# A nanobody against the heme-degrading monooxygenase HmoA

The starting design was a 113-residue nanobody that lay across a mostly helical surface of HmoA, a heme-degrading monooxygenase from Pseudonocardiaceae. None of the binders described here was made or assayed, and all structures and outcomes were computed.

Target sequence: MSTAECEPETTGRVKVLLWCRYPENGEPREIEQLFDRIGDLLRGTPGLLGSELLVSLSMPGCFAVLSEWASRAEFEVWEQGSEHRSLTAGMRPFQDPLRMPKFDVLLVSRESDGAWPDGREVVPP

Starting design: DVQLQASGGGSVQAGGSLRLSCVASQNTSTFGWVGWYRQVPGSQRERVALIVIDLTTYAGSVEGRFTISRDNAKNSIYLQMNNLKPEDSAVYYCRADSDDYYWGQGTQVTVSS

Predicted structure:
Amino acid sequence: MSTAECEPETTGRVKVLLWCRYPENGEPREIEQLFDRIGDLLRGTPGLLGSELLVSLSMPGCFAVLSEWASRAEFEVWEQGSEHRSLTAGMRPFQDPLRMPKFDVLLVSRESDGAWPDGREVVPP
Amino acid sequence: DVQLQASGGGSVQAGGSLRLSCVASQNTSTFGWVGWYRQVPGSQRERVALIVIDLTTYAGSVEGRFTISRDNAKNSIYLQMNNLKPEDSAVYYCRADSDDYYWGQGTQVTVSS
């Protein structure tokens, strides 16, 4: 029997966050190429709304892959499929060994989305 | 549990070539990544070359000189090392996605000037 430990409701969009580190003897371009290739392989995945490669400005050498999914259920279908194992294994050499869990699945519980006046985009600065 | 055996090391003069081989106990085509690391005594192991999905990545110091390849029919991974330099002297290890705990014994490469 499952309990709702964080929220009484668990439906809605989810974000999946994977923290990684650049190899000391590598260049960011290597990671960008891998991200782009994985993005090509994920094209058309049911429920995948998009993904982003995020470079940490506060922790040199760290980056994250953030994906957004229409629902937890759709993410879980993908995560349990054979395609997931191949693609996530490809990121494993770059996963931050000091982080547990290896990735986090976060429910979008609330969104404070102001309509920006006249043409301003909702984009992180 | 996948076991990997690296071989092909040896002594060579600077400018020379060596080809390292790594034989896996099962089909390497199922791994999300495979590759080579190296270690000089007193230092951490460092990435040399990986095949990640269908991309190859190299340490900057070996790019253009080393080539990683995979032969799935032989369950083998290779590292062709050309224009070797004394800085390339190290124990070379192969790894794949399914063996987080075991590095094996590696194979020694010694490049003399």
């Amino acid at each position: 029997m499952s309990t709702a430990e964080c929220e009484p409701e668990t439906t809605g969009r989810v974000k999946v966050l994977l923290w990684c580190r650049y190899p000391e003897n590598g260049e960011p371009r290597e990671i960008e190429q891998l991200f782009d290739r994985i993005g090509d392989l994920l094209r058309g995945t049911p429920g995948l709304l998009g993904s982003e490669l995020l470079v940490s400005l506060s922790m040199p050498g760290c980056f994250a892959v953030l994906s957004e999914w229409a629902s937890r259920a759709e993410f879980e279908v993908w995560e349990q499929g054979s395609e997931h194992r191949s693609l996530t294994a490809g990121m494993r050499p770059f996963q931050d060994p000091l982080r547990m869990p290896k990735f986090d699945v976060l429910l979008v519980s609330r969104e404070s989305d102001g309509a920006w006046p006249d043409g301003r985009e909702v984009v992180p600065p | 549990d996948v076991q990997l055996q690296a071989s092909g090391g040896g002594s060579v003069q600077a400018g020379g070539s060596l080809r390292l081989s790594c034989v896996a106990s099962q089909n390497t085509s199922t791994f999300g990544w495979v590759g080579w690391y190296r270690q000089v005594p007193g230092s951490q192991r460092e990435r040399v070359a990986l095949i990640v999905i269908d991309l190859t990545t190299y340490a900057g110091s070996v790019e253009g000189r080393f080539t990683i390849s995979r032969d799935n029919a032989k369950n083998s991974i290779y590292l062709q090392m050309n224009n070797l330099k004394p800085e390339d002297s190290a124990v070379y290890y192969c790894r794949a996605d399914s063996d987080d705990y075991y590095w094996g014994q590696g194979t020694q490469v010694t490049v003399s000037s």

Residues are numbered sequentially along each chain, not by an antibody scheme. The binder's CDR2 rested on two helical stretches of the target, E30 to L41 and R85 to F94, while W33 of CDR1 and D97 of CDR3 met the second stretch. In the binder's framework, R47 and G60 hydrogen-bonded to the target's loop residue N25, and R47 also formed a salt bridge with target E30.

## The CDR2 and CDR3 contacts

Each trial changed the incumbent, the best design so far. Trial 1 made I53W in CDR2, where the isoleucine lay against the target's I38, L41 and L87. Predicted affinity was about the same, and the starting design stayed. The tryptophan kept those contacts, reached target R37, G90 and M91, and hydrogen-bonded to the backbone of S86. However, binder R47 lost its hydrogen bond to the backbone of target N25, which may have offset the gain.

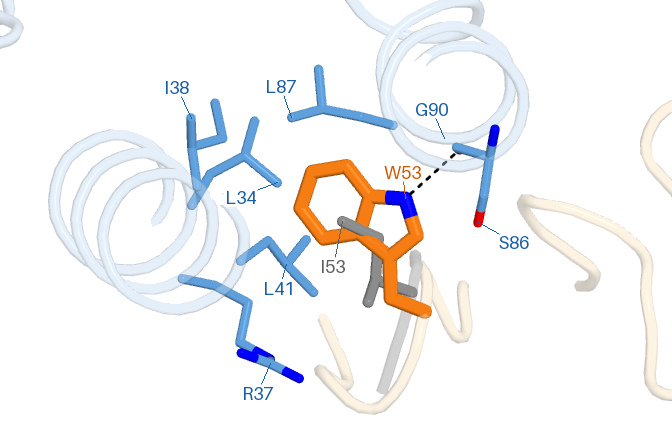
I53W, with the old side chain in gray, the new one in orange, and target L34, R37, I38, L41, S86, L87 and G90 in blue. Each close-up shows one of several predicted models, with close polar atoms joined by dashes; some don't hold up in repeat predictions, and the text doesn't count them.

Trial 2 introduced D97T in CDR3, replacing an aspartate that touched target A89 and formed a salt bridge with R92. Computed binding went down sharply, and the variant could not be placed reliably on the target. Threonine has no charge to offer an arginine, so the missing salt bridge was the likely cause.

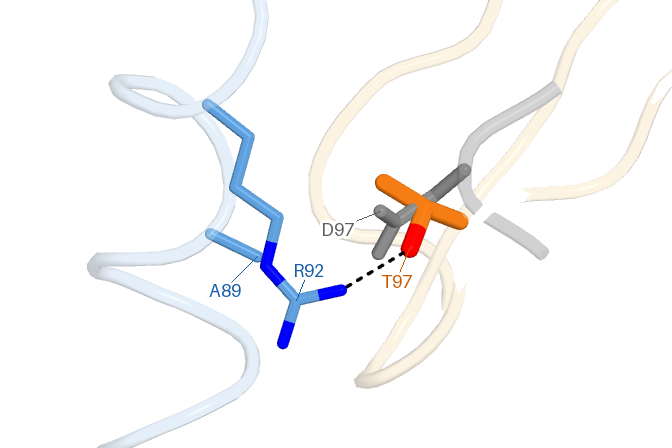
D97T beside target A89 and R92.

In trial 3, L55D replaced a CDR2 leucine that rested on the target's Q33, L34 and R37. The variant was a far poorer predicted binder, with no well-defined binding position. Although R37 was nearby, losing nonpolar packing and partly burying a carboxylate probably cost more than any charge attraction could repay.

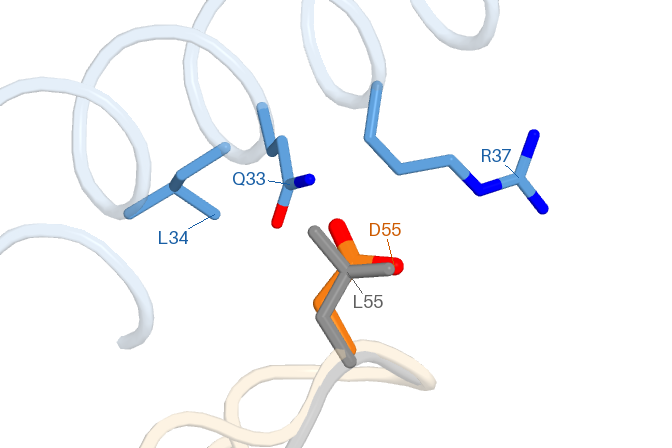
L55D laid onto the earlier design's pose, with target Q33, L34 and R37.

Trial 4 tested A59T at the end of CDR2, where the alanine sat against target N25. The mutation was computed to be unfavorable. Threonine only grazed target E24 and N25, and binder R47 lost its hydrogen bonds to N25. The larger, branched side chain may have kept the target's loop from settling against the framework.

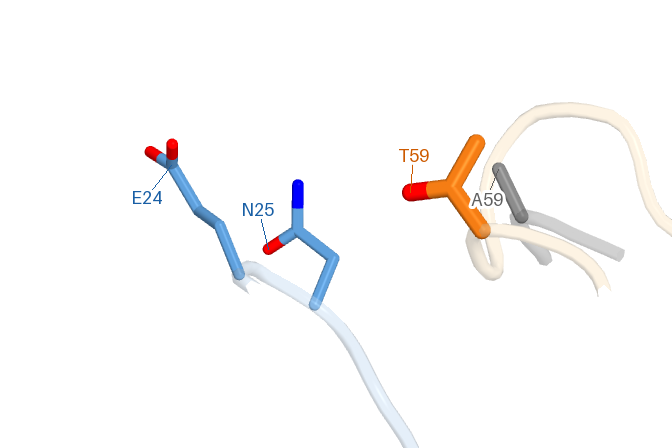
A59T near target E24 and N25.

Trial 5 made D97V, again replacing the aspartate that met target A89 and R92. Predicted affinity was much lower, and no dependable arrangement of the complex emerged. Polar threonine and nonpolar valine had fared alike, which suggested a need for negative charge, although their shared branched shape could also have contributed.

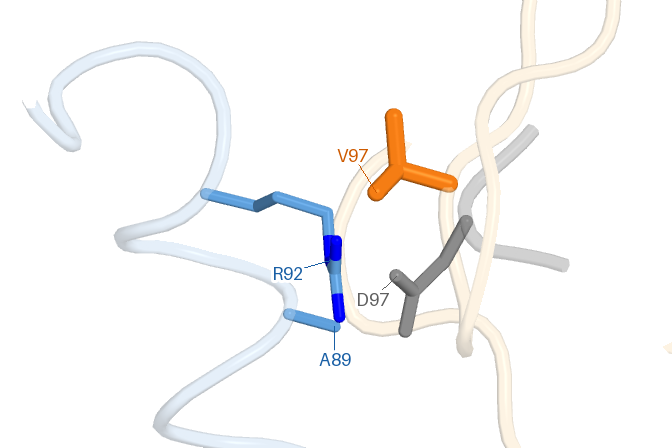
D97V with target A89 and R92.

## CDR1 and CDR2 along the helices

Trial 6 placed G32K in CDR1, at a glycine that only brushed the target's S86, A89 and G90. The variant was predicted to bind far more weakly, and its position on the target was uncertain. A lysine may not have fitted so close to the helix, or the loop may have needed a backbone shape that glycine adopts most easily.

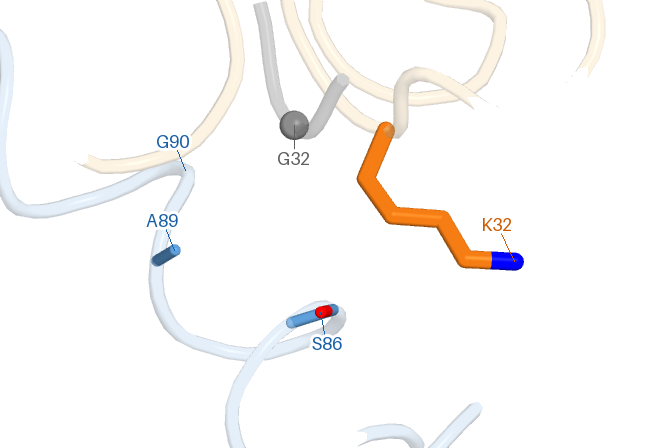
G32K facing target S86, A89 and G90.

Trial 7 made G32R at the same lightly contacting glycine. This was computed to be strongly unfavorable and gave no convincing bound structure. Crowding or backbone strain would account for both substitutions, but since both side chains were long and positive, the effects of size and charge could not be separated.

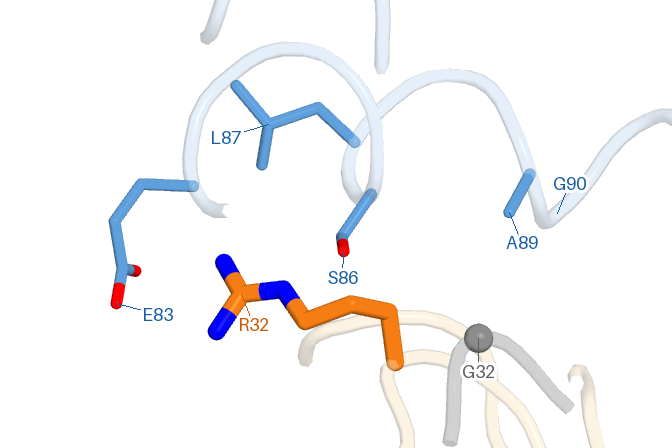
G32R with target E83, S86, L87, A89 and G90.

In trial 8, Y58M changed a CDR2 tyrosine that made only glancing contact with target N25 and E30. Computed binding hardly moved, and the incumbent remained. Methionine was just as loosely engaged, although binder I53 slipped out of contact with target L41. The aromatic ring apparently contributed little to the interface.

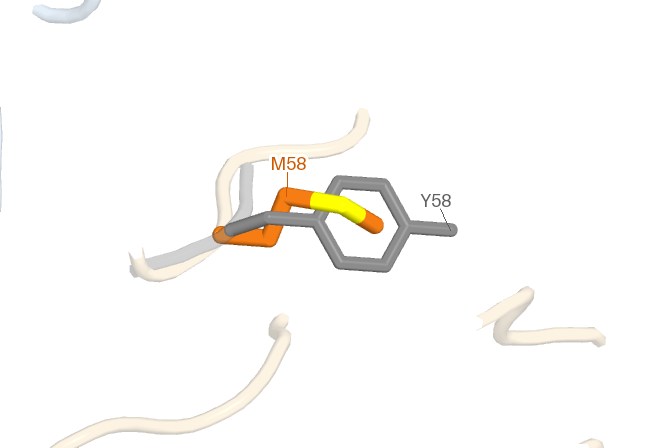
Y58M, with no target residue close enough to be drawn.

Trial 9 introduced D54Q in CDR2, where the aspartate lay against target R37 and formed a salt bridge with it. Predicted affinity was far lower, and the binder had no clear placement. Glutamine can form hydrogen bonds but is longer and neutral, so this site probably also depended on pairing a carboxylate with an arginine.

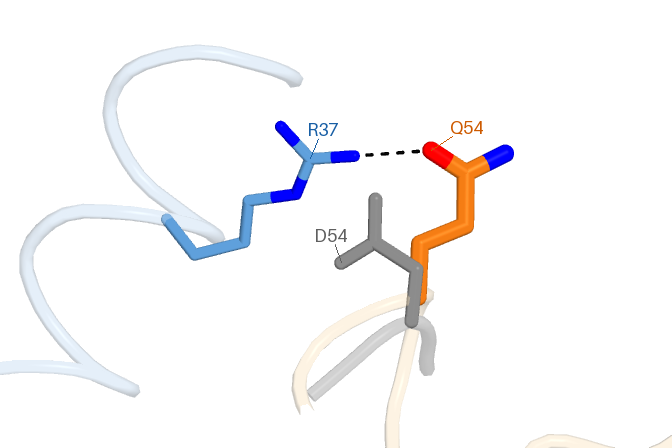
D54Q beside target R37.

Trial 10 made W33R, replacing the CDR1 tryptophan that covered target P93. The result was a much poorer predicted binder whose orientation could not be established. A charged group was likely a poor partner for the nonpolar proline ring, and the target's neighboring R92 may have repelled it.

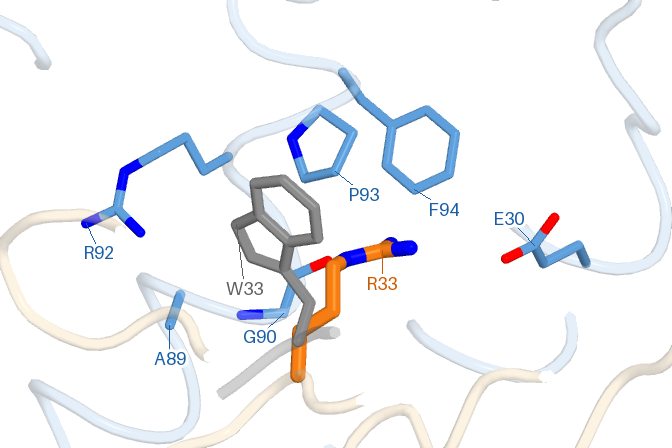
W33R with target E30, A89, G90, R92, P93 and F94.

Trial 11 tested I53S at the isoleucine that met target I38, L41 and L87. Computed binding dropped steeply, leaving no trustworthy picture of the complex. A small, polar serine presumably left this hydrophobic patch uncovered, whereas either isoleucine or tryptophan could shield it from water.

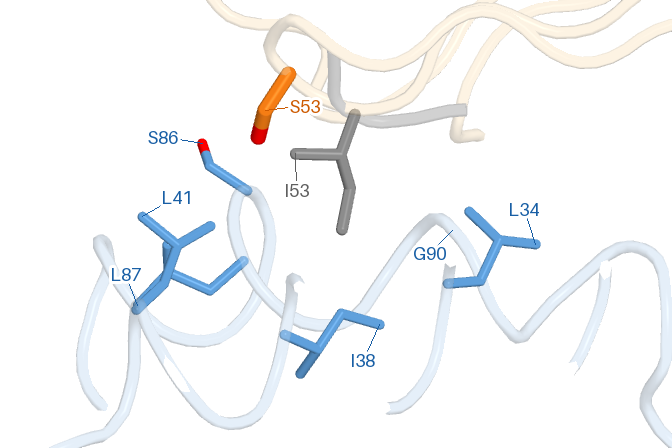
I53S among target L34, I38, L41, S86, L87 and G90.

In trial 12, T57F replaced a CDR2 threonine that leaned on target E30. The variant was predicted to bind more tightly and became the incumbent. Phenylalanine kept the E30 contact and extended to target F94. This added aromatic packing seemed to outweigh the loss of the backbone hydrogen bond between binder G60 and target N25.

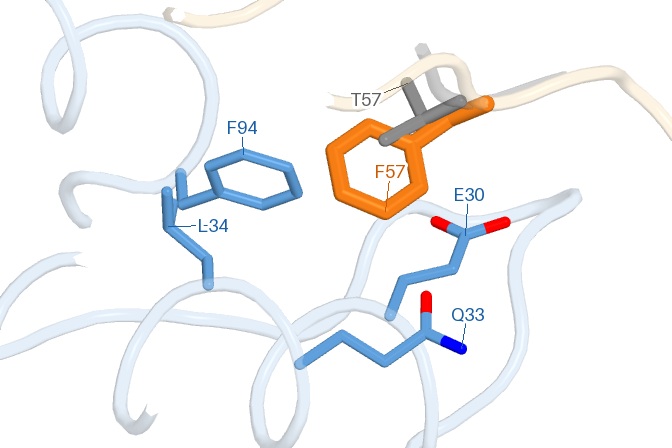
T57F with target E30, Q33, L34 and F94.

Trial 13 made I53W on the design carrying F57, in which the isoleucine touched target I38 and L41. Computed binding went up, and the double mutant took over as incumbent. The tryptophan spanned both helical stretches, contacting target L34, R37, I38, L41, L87, G90 and M91 and hydrogen-bonding to the backbone of S86. Binder V52 and L55 gave up their own contacts with L34.

The same mutation had been neutral in trial 1. This time it added contacts with target L34 and L87 and cost binder R47 no hydrogen bond, which may explain why its value depended on the residue at position 57.

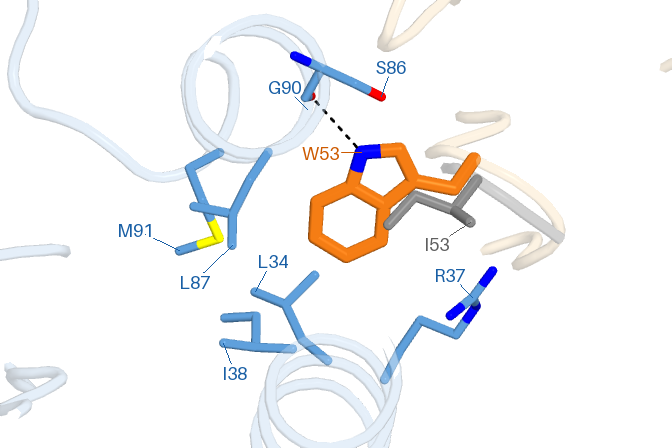
I53W among target L34, R37, I38, S86, L87, G90 and M91.

## CDR3 and the residues facing target R37 and P93

Trial 14 introduced D100N at a CDR3 aspartate that had no persistent contact with the target. Predicted affinity was essentially unchanged, and the mutation was not kept. Asparagine found no lasting partner either. Unlike those of binder D54 and D97, this charge had no partner on the target and appeared dispensable.

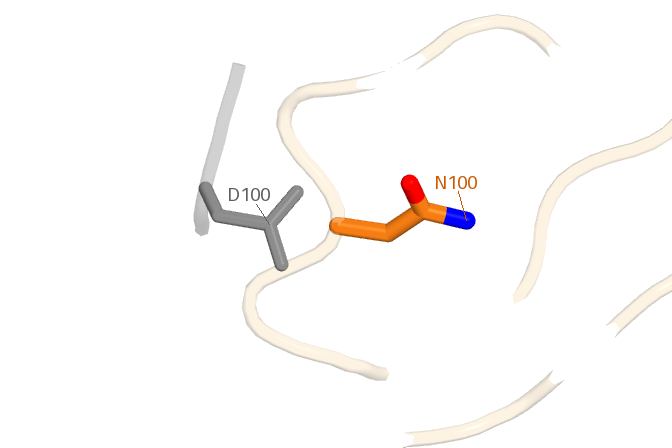
D100N, with no target residue near enough to be shown.

Trial 15 made L55F in CDR2, where the leucine now rested on target Q33 and R37. The mutation was computed to be highly unfavorable. Phenylalanine contacted target Q33 and L34, and the binder shifted. Its R47 lost the hydrogen bonds to target N25 and formed one with the backbone of P93, its L50 met target F94, and its E46 came close to the like-charged target E24. The ring probably did not fit the space that leucine had occupied.

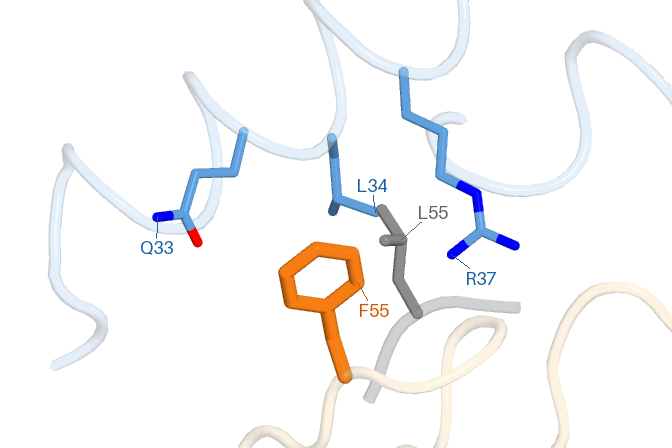
L55F beside target Q33, L34 and R37.

In trial 16, Y101P replaced a CDR3 tyrosine that lay on target P97 and hydrogen-bonded to its backbone. Computed binding stayed about level, so the incumbent was retained. Proline made no consistent contact with the target, suggesting that the tyrosine's interactions had been worth little.

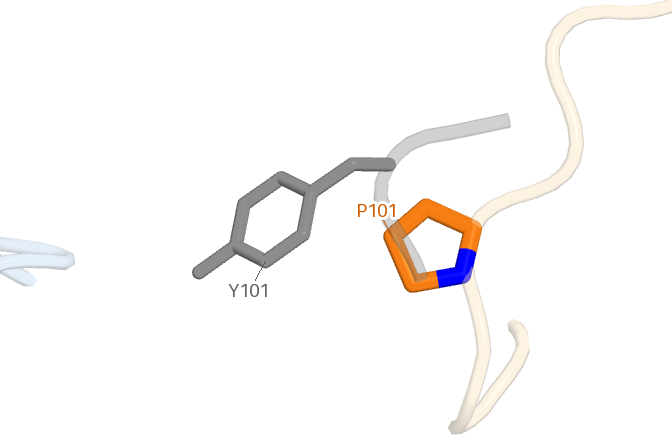
Y101P, with the old binder laid onto the new pose and no target residue close enough to be drawn.

Trial 17 tested W33M at the CDR1 tryptophan resting on target P93. Predicted affinity was higher, and the mutation joined T57F and I53W in the incumbent. Methionine preserved the P93 contact, while the backbone of binder D99 gained a hydrogen bond to target R92. Unlike arginine, methionine kept the site nonpolar, and its slimmer, flexible chain may have let CDR3 settle closer.

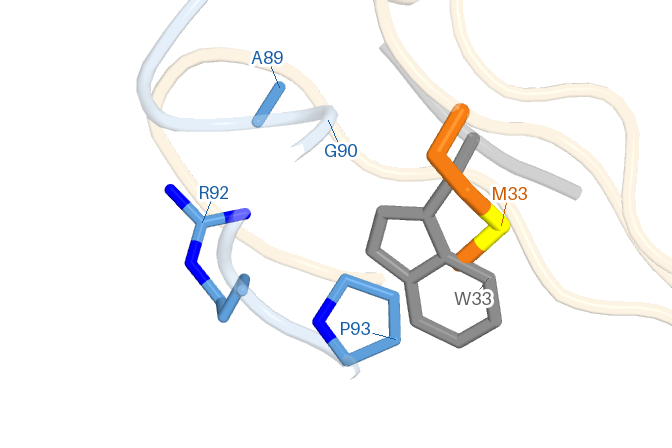
W33M with target A89, G90, R92 and P93.

Trial 18 made L55F on this incumbent, whose leucine touched only target R37. The variant was predicted to bind much more weakly and was set aside. Phenylalanine met target Q33 and R37, but binder D54 no longer packed against R37, and binder G60 lost the backbone hydrogen bond to target N25 that it had by then regained. As in trial 15, the bulky ring seemed to be accommodated at the expense of other contacts.

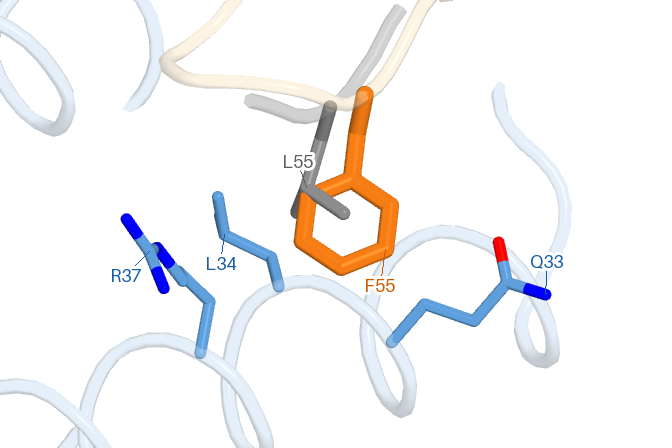
L55F with target Q33, L34 and R37.

## What HmoA wants from a binder

The best design carried W33M, I53W and T57F and was a far better predicted binder than the start, with a confidently modelled interface. Its CDR3 also engaged target R92 through S98, D99 and Y101, and D99 formed a salt bridge with target R85.

Final design: DVQLQASGGGSVQAGGSLRLSCVASQNTSTFGMVGWYRQVPGSQRERVALIVWDLTFYAGSVEGRFTISRDNAKNSIYLQMNNLKPEDSAVYYCRADSDDYYWGQGTQVTVSS

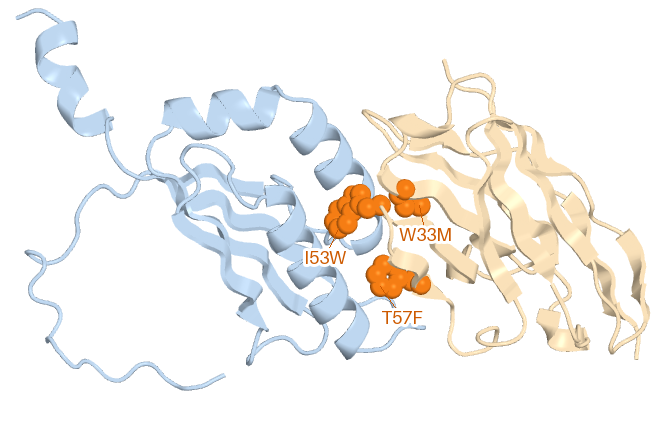
The final complex, with the target in pale blue, the binder in pale orange, and the side chains that differ from the start as orange spheres.

The predictions favor a nonpolar center on the binder: tryptophan at 53 to span the helices, together with phenylalanine at 57 to reach target F94, methionine at 33 over target P93, and leucine at 55 beside target R37. Around it, they favor aspartates at 54 and 97 to pair with the target's R37 and R92. They also favor glycine at 32 and a small alanine at 59, which leaves binder R47 free to hydrogen-bond with target N25.

The changes to avoid, by the same predictions, are neutral replacements for either paired aspartate, long positive side chains at 32 or 33, a small polar residue at 53, aspartate or phenylalanine at 55, and threonine at 59. Binder positions 58, 100 and 101 each tolerated the one substitution tried, without a computed gain.